# Mutating a minibinder against the protease inhibitor Inh

The surface that this binder covers on Inh, a protease inhibitor from Variibacter gotjawalensis, is mostly loop. A glycine-rich stretch leads into a helical segment carrying a glutamate, a tyrosine and a lysine, with an arginine on a strand and a histidine on another loop nearby.

The target sequence: MRFRYVIPALILLTACGESTMGRFTTPATPTAQPVASQDMTGRWTFSAVSGASCAMNFTSQGAEGSIKPEGGCPGEMYKSRQFIFDASGLIIRDHTAAPLAQLRSAGSNRFEGQAGAQAVSLSR

The starting minibinder, 63 residues long: QEVELFKRFLMREYGMMEEDAEILAEAFLGAYKKGTYRPADYGPEMAKMPKYYKQFLEELKNQ

Computed backbone of the complex, before any changes:
Amino acid sequence: MRFRYVIPALILLTACGESTMGRFTTPATPTAQPVASQDMTGRWTFSAVSGASCAMNFTSQGAEGSIKPEGGCPGEMYKSRQFIFDASGLIIRDHTAAPLAQLRSAGSNRFEGQAGAQAVSLSR
Amino acid sequence: QEVELFKRFLMREYGMMEEDAEILAEAFLGAYKKGTYRPADYGPEMAKMPKYYKQFLEELKNQ
Repeated sequence: MRFRYVIPALILLTACGESTMGRFTTPATPTAQPVASQDMTGRWTFSAVSGASCAMNFTSQGAEGSIKPEGGCPGEMYKSRQFIFDASGLIIRDHTAAPLAQLRSAGSNRFEGQAGAQAVSLSR
Repeated sequence: QEVELFKRFLMREYGMMEEDAEILAEAFLGAYKKGTYRPADYGPEMAKMPKYYKQFLEELKNQ
């Protein structure tokens, strides 16, 4: 009985055959992207509840990518250089990958969240 | 170019890492030249930039 349940190594035999040869034909489901993401490429407006705002130019590479802020980004947001989608939503990060803001989708062209304790939005 | 010279000033005088100096020089001069710089809109690093920029301009006058 126990050696038949050790035959889940049978799954190993089947999966190993295909995973060894089929790594290009059956790509593994990305574990780093469990949430909905979208192509962020383009010019977005970042706004803080204080009324300060700036434009940020996003370039997507899948569920992550780069940011080039224009001048006037409030707080620490002038440091924005990269983004990623994860289980928390959209994370904006500086060049060292330190988190600057966390936002969630509020529509196809709008995100809302926080940068530190301050309410912020990103829209186009 | 003024951004590059100010970046190098920040690196030399305040020991900033190149990428940090570049970020601050670009952000400050971009907002300052547009007339939109307000120290209350930023954190402590950016709030120091007007003082550093004044020192930079004084250094340029003395060359």

Every structure and binding effect described here is computed, and none has been measured.

In the starting model, the binder's second helix lays I23, L24 and A27 against target Y78, while binder E19 and D20 meet target H95. Binder Y42, in the following loop, and M46, on the third helix, also touch that tyrosine. Binder D41 makes a main-chain hydrogen bond with target G75, and binder E26 and E45 form salt bridges with target K68 and K79, respectively. Each mutant is made from the best design so far, the incumbent, and compared with it.

## 1. K51E

All told, the K51E mutant is predicted to bind about as well as the starting design. This position on the third helix makes no lasting contact with the target as either lysine or glutamate, which probably explains why reversing its charge matters so little. K51 stays.

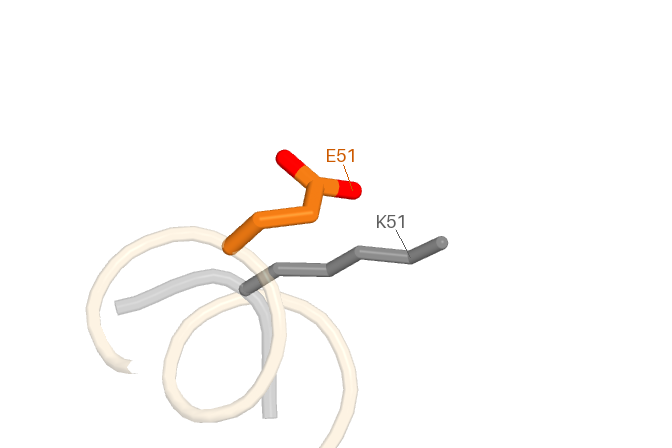
K51E, with the old side chain in gray and the new one in orange; target residues, blue in close-ups, are too distant to appear here. Dashes in these pictures mark polar contacts in a single prediction; the text goes by what most predictions agree on, which may be fewer bonds.

## 2. E19Y

Taken alone, E19Y is expected to bind less tightly than the incumbent. The glutamate rests against target H95, whereas the tyrosine mutant cannot be placed reliably. The ring may be too bulky for this spot, though there are no dependable contacts to confirm it.

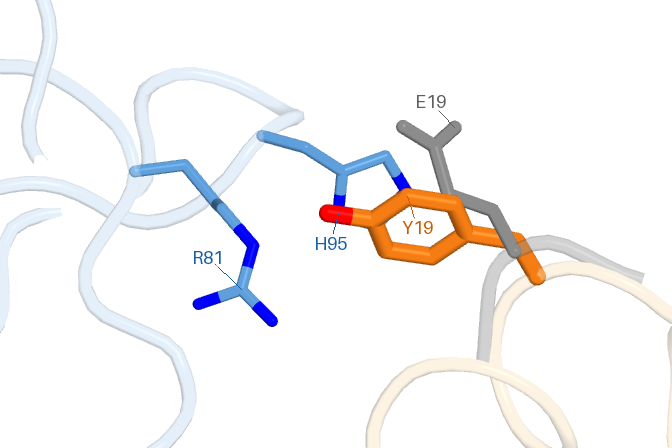
E19Y beside target R81 and H95.

## 3. I23H

Modelled engagement of the target falls sharply with I23H. The isoleucine nestles among target Y78, K79, R81 and H95, and with histidine no convincing bound arrangement emerges. A polar ring is presumably a poor substitute for a branched hydrocarbon against aromatic rings and the aliphatic stems of lysine and arginine.

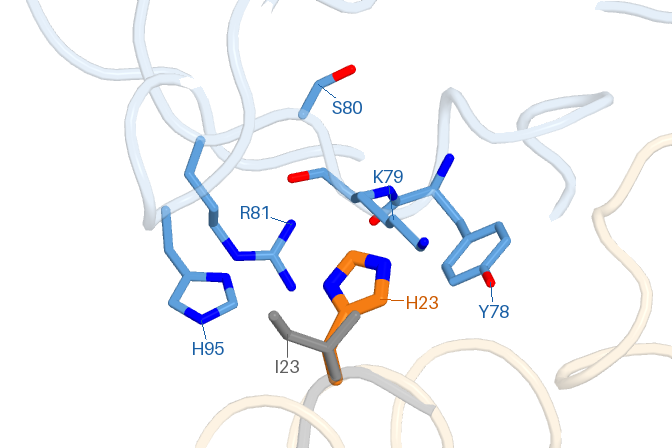
I23H laid onto the earlier design's pose, with target Y78, K79, S80, R81 and H95.

## 4. I23E

The complex bearing I23E is predicted to be far looser than the incumbent's. An acid might seem a natural partner for target K79 and R81, yet the isoleucine's packing gives way to an uncertain pose. The likely lesson is that nonpolar contact counts for more here than the nearby charges.

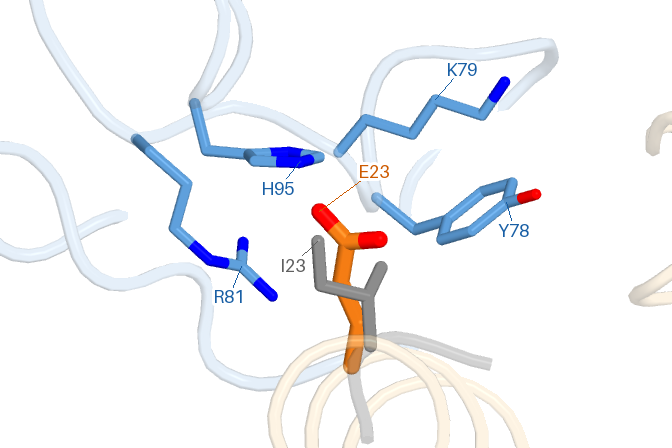
I23E among target Y78, K79, R81 and H95.

## 5. E45Y

For E45Y, the computed verdict on binding is strongly unfavorable. The glutamate, on the third helix, forms a salt bridge with target K79 despite lying near the like charge of target E76. Tyrosine removes both the attraction and the repulsion, and the mutant has no well-defined placement, which suggests that the salt bridge is worth its cost.

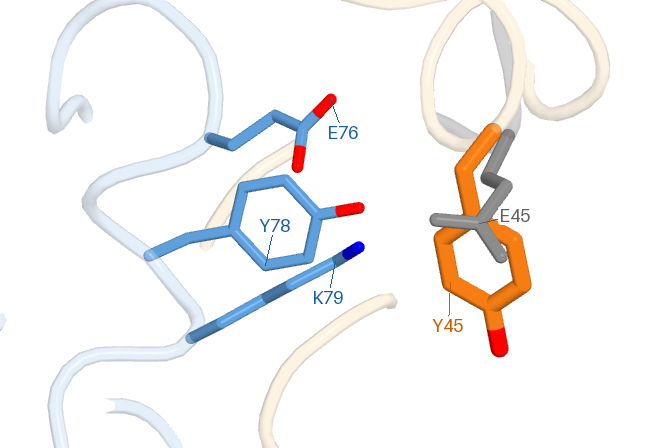
E45Y with target E76, Y78 and K79.

## 6. Y42F

Overall, the Y42F mutant is predicted to bind much more weakly. The binder's loop tyrosine leans on target Y78, and although phenylalanine keeps the ring, the model no longer settles on a bound position. That points to the hydroxyl, for a reason the starting contacts do not reveal.

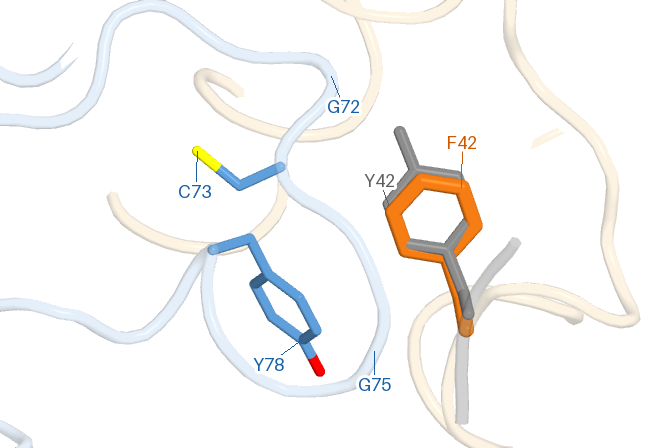
Y42F near target G72, C73, G75 and Y78.

## 7. I23D

On its own, I23D is expected to hold the target far less tightly than the incumbent does. No trustworthy pose replaces the isoleucine's contacts with target Y78, K79, R81 and H95. Aspartate is short and costly to strip of water, and like histidine and glutamate it argues that this position needs a hydrophobic side chain.

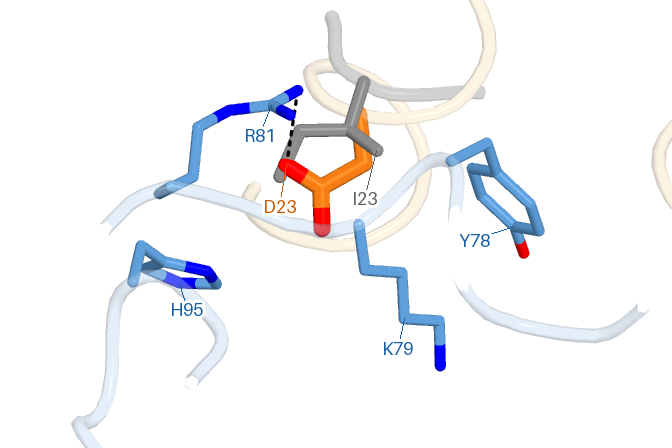
I23D among target Y78, K79, R81 and H95.

## 8. A31V

Predicted engagement intensifies greatly with A31V. The alanine, on the second helix, has no persistent target contact, but valine reaches target G72. Binder Y42 also gains packing against target G72 and P74, plus a hydrogen bond to the G72 backbone.

Glycine leaves its main chain exposed, so the extra methyl groups plausibly fill a gap there and help seat the target loop against the binder's tyrosine. This mutant becomes the incumbent.

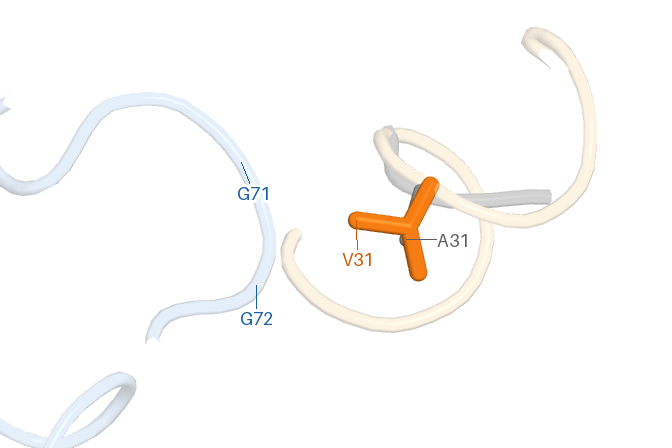
A31V beside target G71 and G72.

## 9. M46F

With M46F, the modelled complex is much looser than the incumbent's. Both methionine and phenylalanine lie against target Y78, so the contacts alone do not explain the loss. Perhaps a flexible chain can mold itself to that tyrosine in a way that a rigid ring cannot.

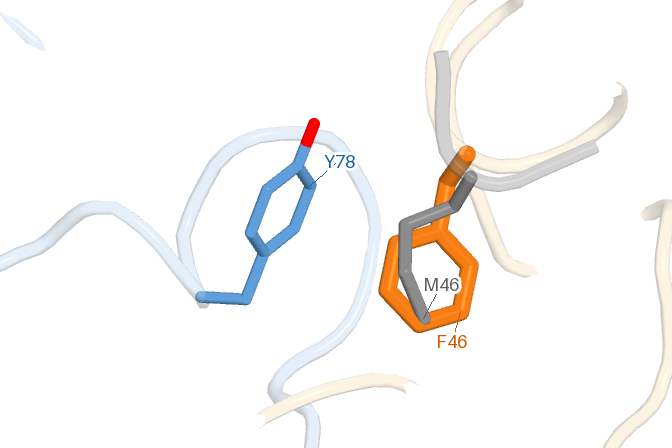
M46F with target Y78.

## 10. Y42M

The predicted effect of Y42M on binding is heavily unfavorable. In the incumbent, this tyrosine touches target G72, C73, P74 and Y78 and hydrogen-bonds to the G72 backbone; with methionine, the binder's position becomes doubtful. Since methionine and phenylalanine both fare badly, hydrophobic bulk seems insufficient, and the site probably wants a hydroxyl held out on a ring.

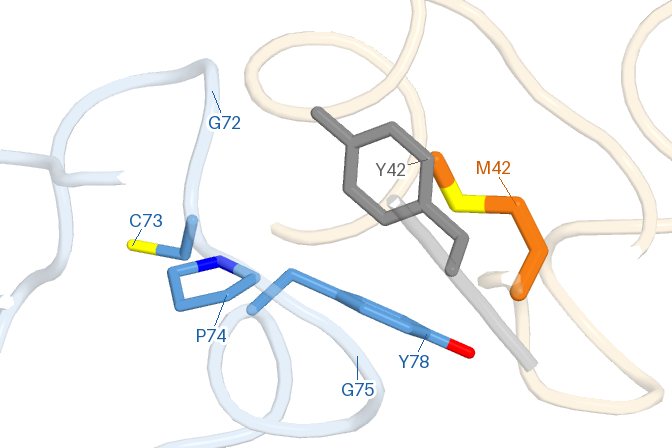
Y42M with target G72, C73, P74, G75 and Y78.

## 11. E45L

On balance, the E45L mutant is computed to bind more weakly. The incumbent's glutamate pairs with target K79 and hydrogen-bonds to target Y78, whereas leucine only grazes that tyrosine. A hydrogen bond gained between binder D20 and target H95 apparently does not compensate. As with E45Y, losing the carboxylate seems to outweigh any relief from repulsion by target E76.

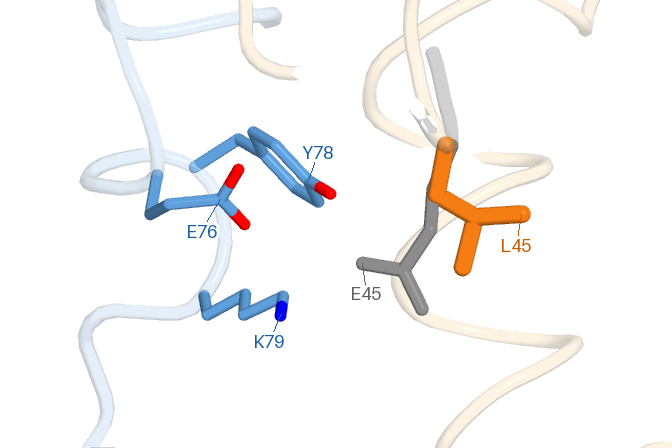
E45L with target E76, Y78 and K79.

## 12. A27V

By itself, A27V is expected to loosen the binder's hold. Valine keeps the alanine's contact with target Y78, and binder G43 gains a main-chain hydrogen bond with target G75. However, binder I23 loses its contact with target K79, binder V31 with target G72, and binder Y42 with target P74. The larger side chain appears to act as a wedge, shifting its neighbors off their partners.

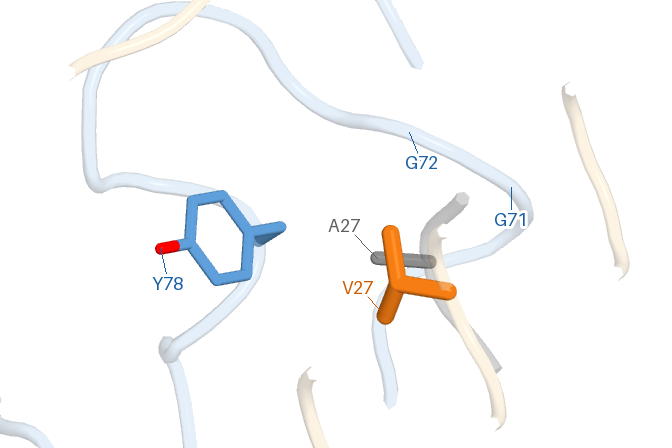
A27V near target G71, G72 and Y78.

## 13. E19I

Engagement of the target is predicted to strengthen with E19I. Isoleucine sits against target H95, as the glutamate does, while binder I23 gives up its own contact with that histidine. A compact, branched hydrocarbon may cover the ring better than either a charged glutamate or a large tyrosine. E19I joins A31V in the incumbent.

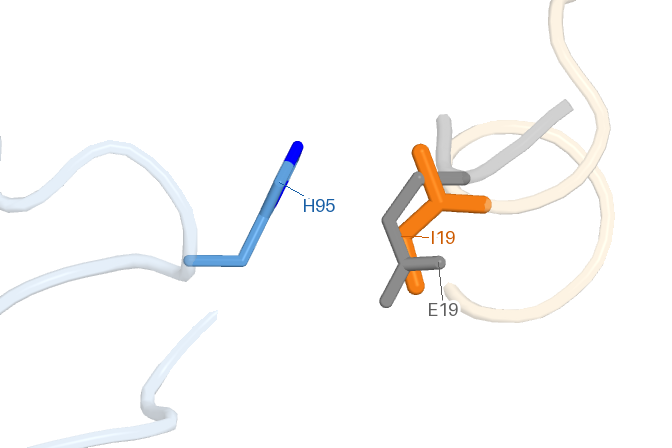
E19I beside target H95.

## 14. A27I

The complex carrying A27I is computed to be far looser than the incumbent's. Here the alanine touches target Y78 and makes a main-chain hydrogen bond with target G72, while the isoleucine mutant finds no credible fit. Such a close approach probably leaves little room, consistent with a loss for valine and a larger one for isoleucine.

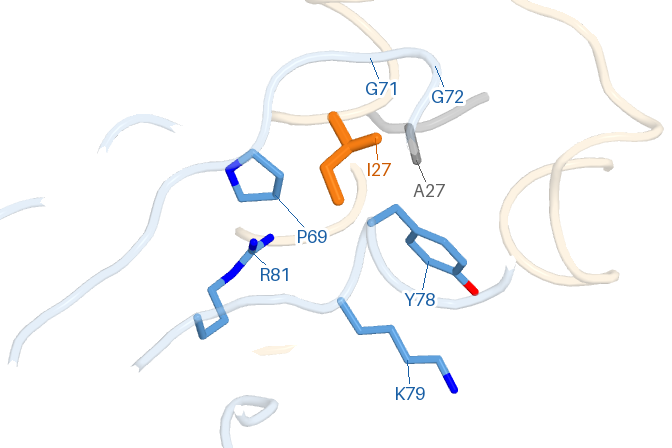
A27I with target P69, G71, G72, Y78, K79 and R81.

## 15. I19M

For I19M, the modelled binding verdict is unfavorable. Methionine keeps the contact with target H95, and binder I23 even regains its own, so the contacts offer no clear cause. The more flexible methionine may pay a higher price for being held still. Isoleucine stays.

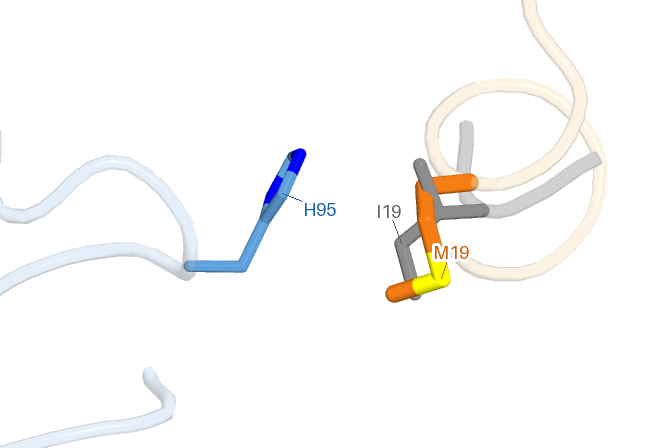
I19M beside target H95.

## 16. A47Q

All told, the A47Q mutant is predicted to bind more strongly. Neither alanine nor glutamine at this third-helix position keeps in contact with the target, and the only change elsewhere is that binder Y42 stops touching target C73. The contacts do not account for the gain, although an indirect effect on the helix carrying binder E45 and M46 is possible. The mutation is kept.

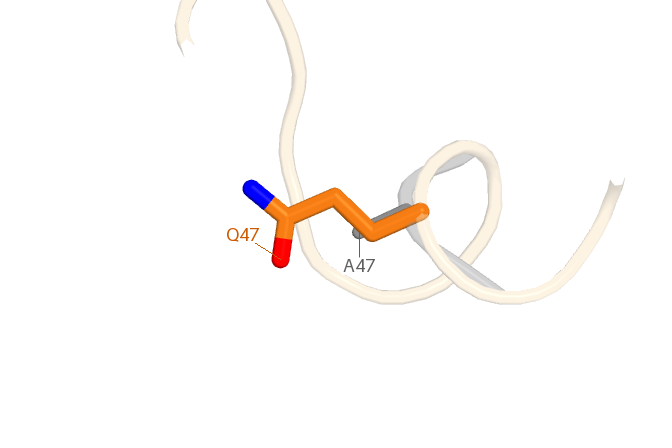
A47Q, with no target residue near enough to be drawn.

## The resulting design and what Inh wants

The best design carries E19I, A31V and A47Q. It is predicted to bind far better than the starting design, and its interface is modelled with confidence.

Its sequence: QEVELFKRFLMREYGMMEIDAEILAEAFLGVYKKGTYRPADYGPEMQKMPKYYKQFLEELKNQ

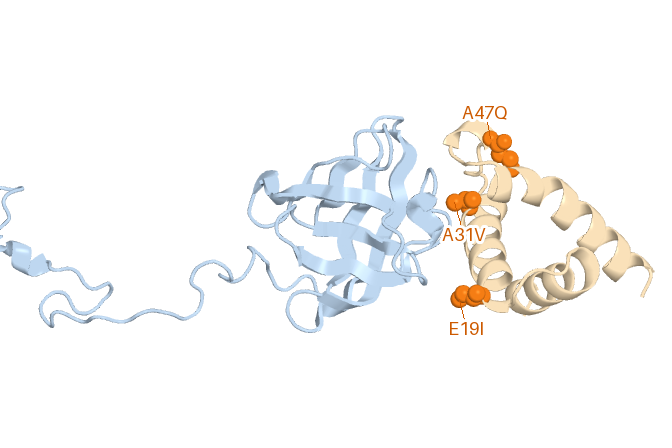
The whole final complex, with the target in pale blue, the binder in pale orange and the side chains that differ from the start as orange spheres.

The predictions favor a binder that surrounds target Y78 with closely fitted side chains, here I23, L24, A27, Y42 and M46. Among the residues tried, binder position 23 prefers hydrophobic isoleucine, position 27 small alanine, and position 46 flexible methionine. Binder L24 is untested.

Along the target's glycine-rich loop, the favored contacts are largely with the backbone. Binder V31 lies against target G72, binder Y42 hydrogen-bonds to it, and the main chain of binder A27 and D41 pairs with target G72 and G75, respectively. Elsewhere, the models prefer a glutamate at binder position 45 to meet target K79, and a branched hydrophobe at position 19 against target H95. Glutamine at binder position 47 is favored without an evident contact.

The changes to avoid, on these predictions, are polar or acidic residues at binder position 23, extra bulk at 27, loss of the tyrosine hydroxyl at 42, loss of the carboxylate at 45, phenylalanine at 46, and tyrosine or methionine in place of isoleucine at 19.